# Fitting a helical minibinder to a bacterial cupin

A binding site made of β-strands and loops poses two chemical problems at once. Its nonpolar side chains need a partner of matching shape, while its polar groups need new hydrogen bonds to replace those they lose with water. The target here, a bacterial cupin, presented such a site to a 90-residue helical minibinder.

Nothing was measured: the structures were predicted, and each change was judged by how a model rated the resulting interface.

Target sequence: MSETINKEMLIDAIDYQNGSVVSKQIMKKQNGNITLFAFDKDESLTEHTSPYEAAVYMVDGEMKITIGGNPYNVKAGEIMVMPANIPHGLKATVKSKMLLTMIK

Starting binder: MEIKELSLGELLQLVLEAIVKSDEEFRNLSPKEAKNFVQQVKVKVIMGNEEALRAFKRYFRRVKFSPETRRELEKLAKKKGIDLDIFYER

In the starting complex, the binder's second helix lay across target residues V21, F37 and L45 and reached the target loop around H48. Each candidate was made from the running best and compared with it.

## 1. V43K

Binder V43, in the second helix, sat against target V21, F37 and L45. With lysine there, the candidate was far less likely to bind, by the model. No reliable pose emerged, but the probable cost was forcing a long, charged side chain into a hydrophobic patch.

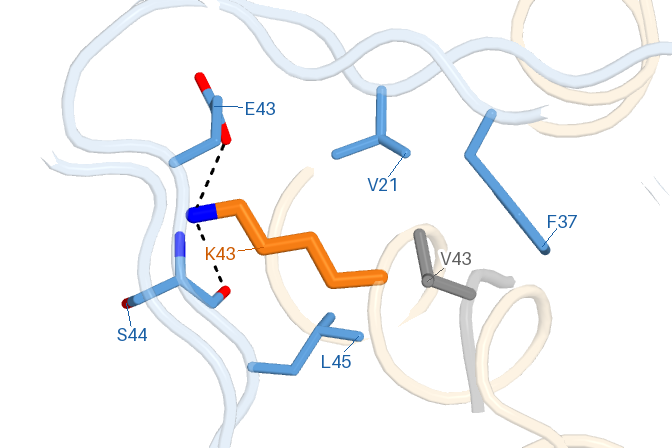
V43K near target V21, F37 and L45, with the old side chain in gray, the new one in orange and target residues in blue. Dashes in these pictures mark polar contacts in a single prediction; the text counts only contacts that most of the models share.

## 2. K44H

The neighboring binder residue, K44, contacted target L45 and H48 and hydrogen-bonded to T46. Histidine left predicted affinity about the same and was not kept. It touched the same residues and added a bond to the target's T46 backbone, while binder N49 lost its bond to target T49. The gain and loss may have offset each other.

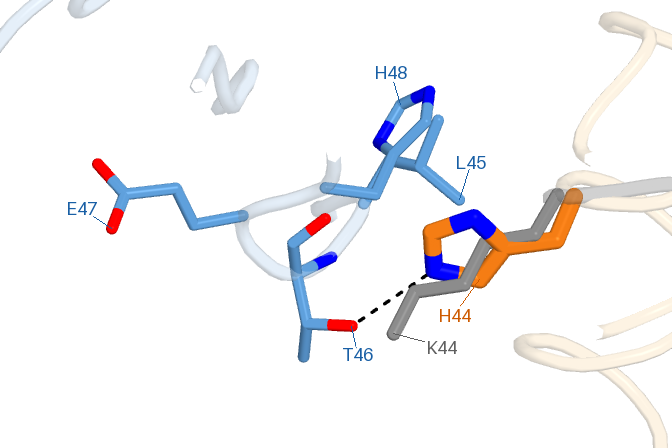
K44H beside target L45, T46 and H48.

## 3. I46F and K80R

Binder I46, in the second helix, rested on target S23 and F37, while K80, in the fourth, grazed target Q25. Together, the substitutions were expected to reduce affinity. The model could not place the binder with confidence. Crowding by the phenylalanine ring was plausible, though this candidate could not separate the two changes.

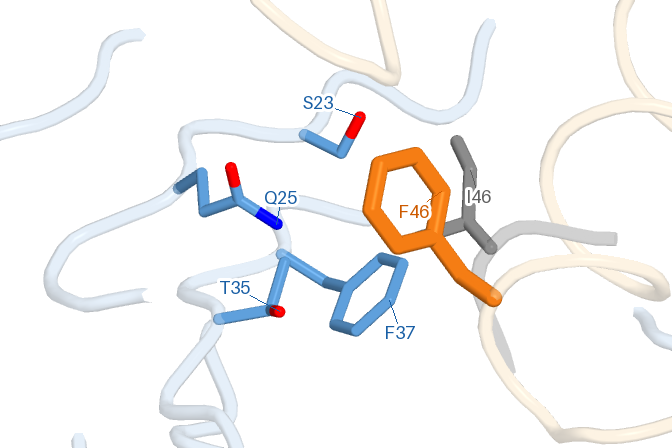
I46F among target S23, Q25, T35 and F37.

## 4. I46T and N49Y

This candidate changed binder I46, next to target S23 and F37, along with N49, a loop residue that touched target H48 and hydrogen-bonded to the T49 backbone. Predicted affinity fell sharply, and no dependable pose remained. Threonine may have offered too little nonpolar surface, tyrosine may have been too bulky for the loop, or both.

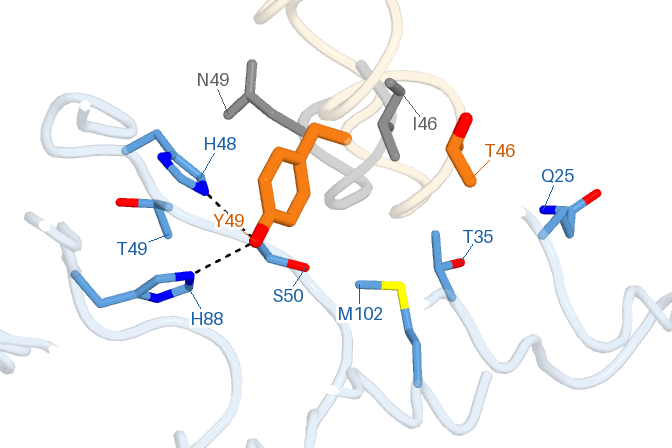
I46T and N49Y, with target residues including T35, H48 and T49.

## 5. L8Y

Binder L8, in the first helix, made only glancing contact with target Q25. Tyrosine was expected to enhance affinity greatly, and this candidate became the running best. Y8 lay against target K28, and binder I46 gained contact with target T35. An aromatic ring can cover the hydrocarbon stretch of a lysine, which probably helped extend the interface beyond the second helix.

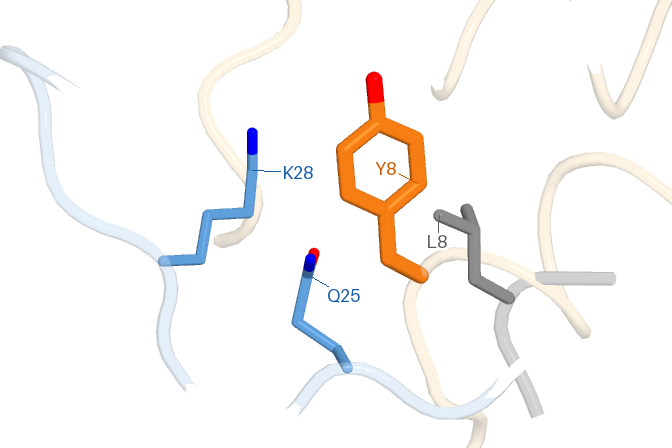
L8Y next to target Q25 and K28.

## 6. K42A and K80Y

In the running best, binder K42 only brushed target V21, and binder K80 did the same to target K28. The model rated the double substitution more likely to bind, so both changes were carried forward. A42 had no consistent target contact, whereas Y80 settled against K28. A second ring on that lysine was an appealing explanation, but removing K42 could also have contributed.

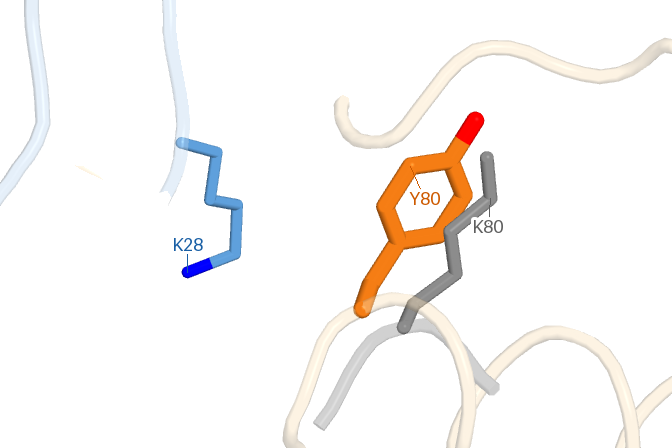
K80Y alongside target K28.

## 7. S7D

Binder S7, in the loop before the first helix, had no stable contact with the target. Aspartate raised predicted affinity and joined the running best. D7 touched target Q25 and hydrogen-bonded to its backbone, and the binder's Y8 backbone also bonded to Q25. Farther away, binder K35 and M47 gained contacts with target S20 and H48, respectively. The carboxylate probably helped fasten this loop to the target strand.

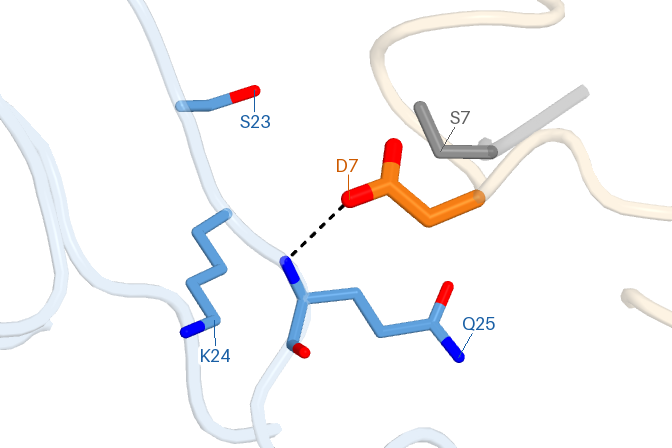
S7D near target S23, K24 and Q25.

## 8. D7L

Leucine replaced binder D7, which had been hydrogen-bonded to the backbone of target Q25. A large drop in affinity was predicted. L7 merely skimmed target Q25 and K28. The backbone bonds from binder Y8 to Q25 and Y80 to K28 disappeared, as did binder Q39's packing against target V21. Leucine's side chain cannot accept a hydrogen bond, which likely loosened this end of the interface.

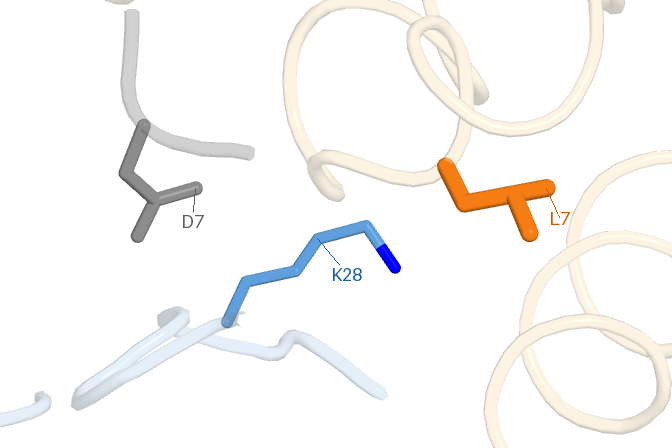
D7L near target K28, with the old binder laid onto the new pose.

## 9. N49S

Binder N49 leaned on target H48 and bonded to the T49 backbone. With serine, the candidate was about as likely to bind, by the model, and asparagine stayed. S49 kept the H48 contact without the hydrogen bond. Binder K44 gained packing against target T46, while binder M47 lost its backbone bond to target S50. The bond to T49 therefore seemed dispensable.

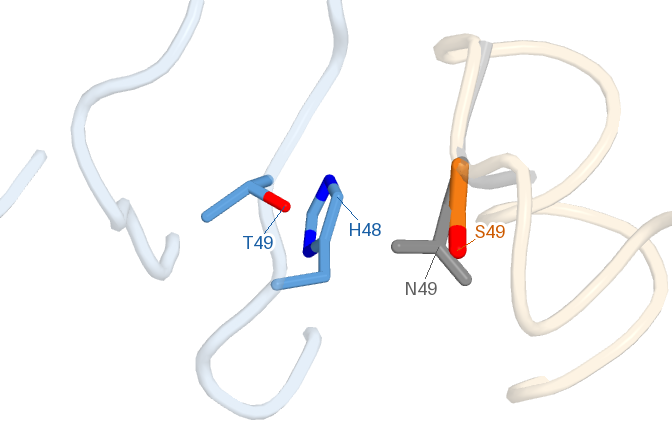
N49S beside target H48 and T49.

## 10. Q39F

Binder Q39, in the second helix, touched target S20 and V21 and hydrogen-bonded to both the V21 backbone and E43. Phenylalanine was expected to reduce affinity severely. The ring met target V21, F37, L45 and the target's own F39, but the pose shifted. Despite some new contacts elsewhere, losses included the bond from binder D7 to target Q25. Extra hydrophobic contact apparently could not replace glutamine's directional bonds.

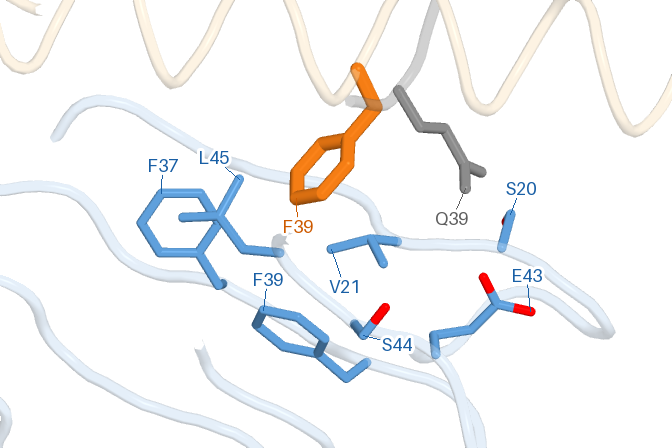
Binder substitution Q39F among target V21, F37, F39, E43 and L45.

## 11. Y80S

Binder Y80 lay against target K28 and also bonded to it through its own backbone. Serine made binding less likely, by the model. The backbone bond survived, but the packing was gone, suggesting that the ring itself contributed. This supported tyrosine at position 80 without settling the value of K42A.

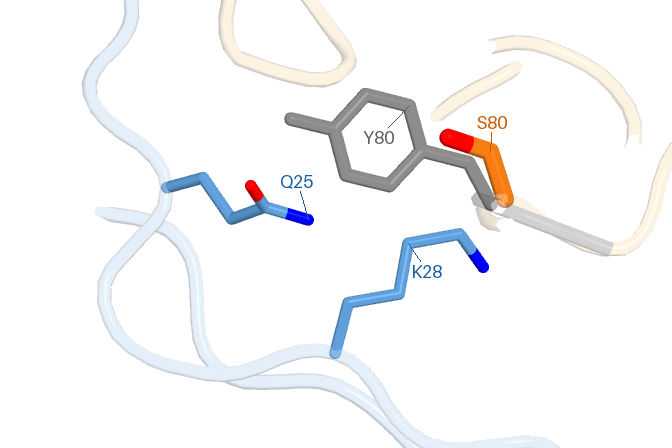
Y80S near target Q25 and K28.

## 12. N49Q

Glutamine added one methylene to binder N49, the partner of target H48 and the T49 backbone. The model judged this candidate far less likely to bind. Q49 touched H48 and lacked the hydrogen bond, just as the tolerated serine had, so the contacts did not explain the result. Side-chain length may have mattered.

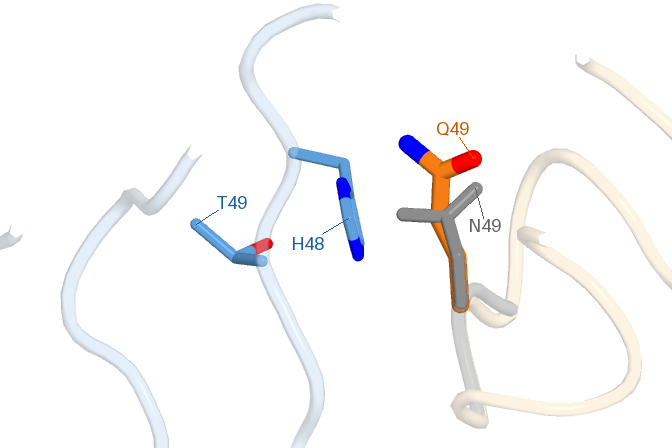
N49Q next to target H48 and T49.

## 13. M47I

Binder M47 reached from the second helix to target L45, H48, L90 and L100, and its backbone bonded to target S50. Expected affinity was much lower with isoleucine. I47 kept most of those contacts and added target F37, and the binder's I46 backbone gained a bond to target N33, but contact with L90 was lost. A shorter, branched side chain probably could not follow methionine into the pocket.

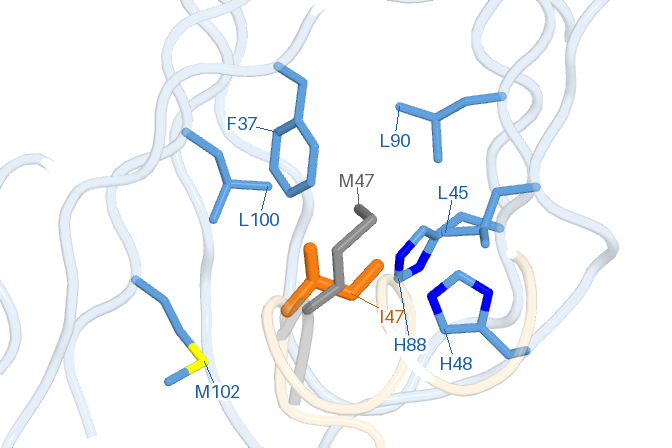
M47I among target F37, L45, H48, L90 and L100.

## 14. V43K and E50F

Binder V43 covered target V21, F37 and L45, and E50, in the third helix, touched target P51. The pair of substitutions made binding far less likely, by the model, and left no trustworthy pose. V43K alone had behaved similarly in the starting design, so a buried charge could have sufficed. The effect of E50F remained unknown.

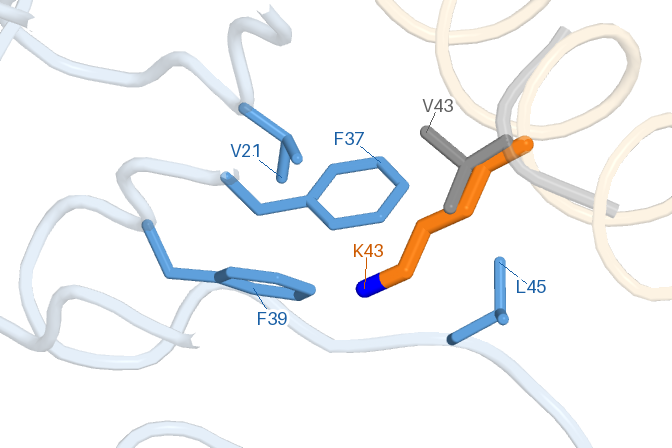
V43K near target V21, F37, F39 and L45, with the variant laid onto the earlier design's pose.

## 15. G9T

Binder G9, in the first helix, scarcely reached target S23. Threonine was expected to reduce affinity by a wide margin. T9 both contacted S23 and hydrogen-bonded to it, yet the binder's Y8 backbone lost its bond to target Q25. Glycine's lack of a side chain may have allowed a close approach that threonine obstructed.

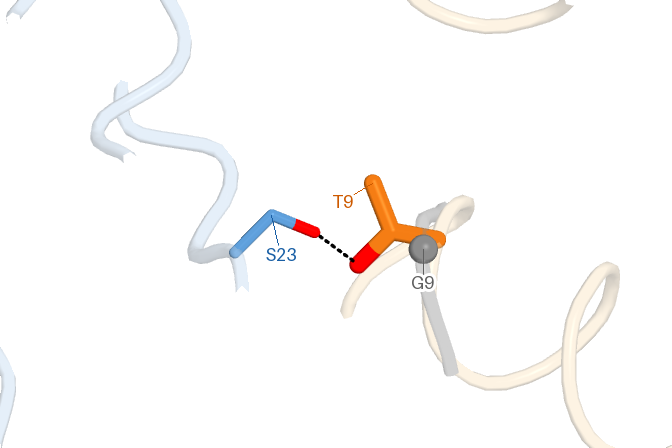
G9T beside target S23.

## 16. I46F

Binder I46, by now resting on target T35 and F37, was changed to phenylalanine with no accompanying substitution. Predicted affinity dropped steeply. The pose was too uncertain to read contacts from, but the ring was probably too large for the space between the helix and the target's strands.

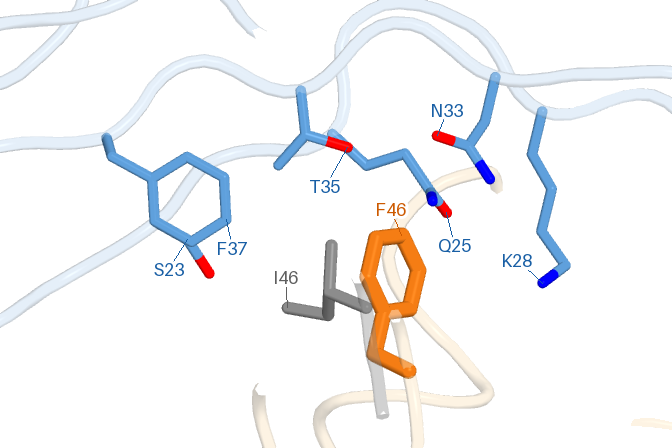
I46F with target residues including S23, T35 and F37.

## What this target wants from a binder

The best design in the series was candidate 7, which carried S7D, L8Y, K42A and K80Y. It had a confidently predicted interface and was far more likely to bind than the starting design, by the model.

Final binder: MEIKELDYGELLQLVLEAIVKSDEEFRNLSPKEAKNFVQQVAVKVIMGNEEALRAFKRYFRRVKFSPETRRELEKLAKKYGIDLDIFYER

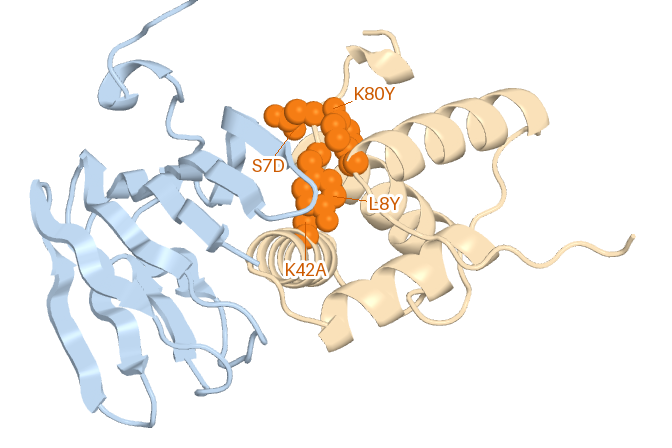
The whole final complex, with the target in pale blue, the binder in pale orange and the side chains that differ from the start as orange spheres.

At the center, the predictions favored closely fitted nonpolar side chains on the binder's second helix: V43 over target V21, F37 and L45, I46 against target T35 and F37, and a flexible M47 reaching target L90 and L100. They disfavored lysine at 43, phenylalanine at 46 and branched isoleucine at 47.

Around that core, they favored hydrogen-bonding side chains over hydrophobic ones at binder D7, facing target Q25, and Q39, facing target V21 and E43. Binder K35 and Q40 also bonded to the target backbone, although neither was varied. Target K28 was best served by tyrosines at binder positions 8 and 80.

There was some latitude, since binder position 44 accepted histidine and 49 accepted serine. However, the predictions argued against lengthening 49 to glutamine or replacing G9 with threonine. Above all, they favored preserving the existing fit: Q39F, M47I and G9T each made new contacts, yet each lost others and was expected to reduce affinity greatly.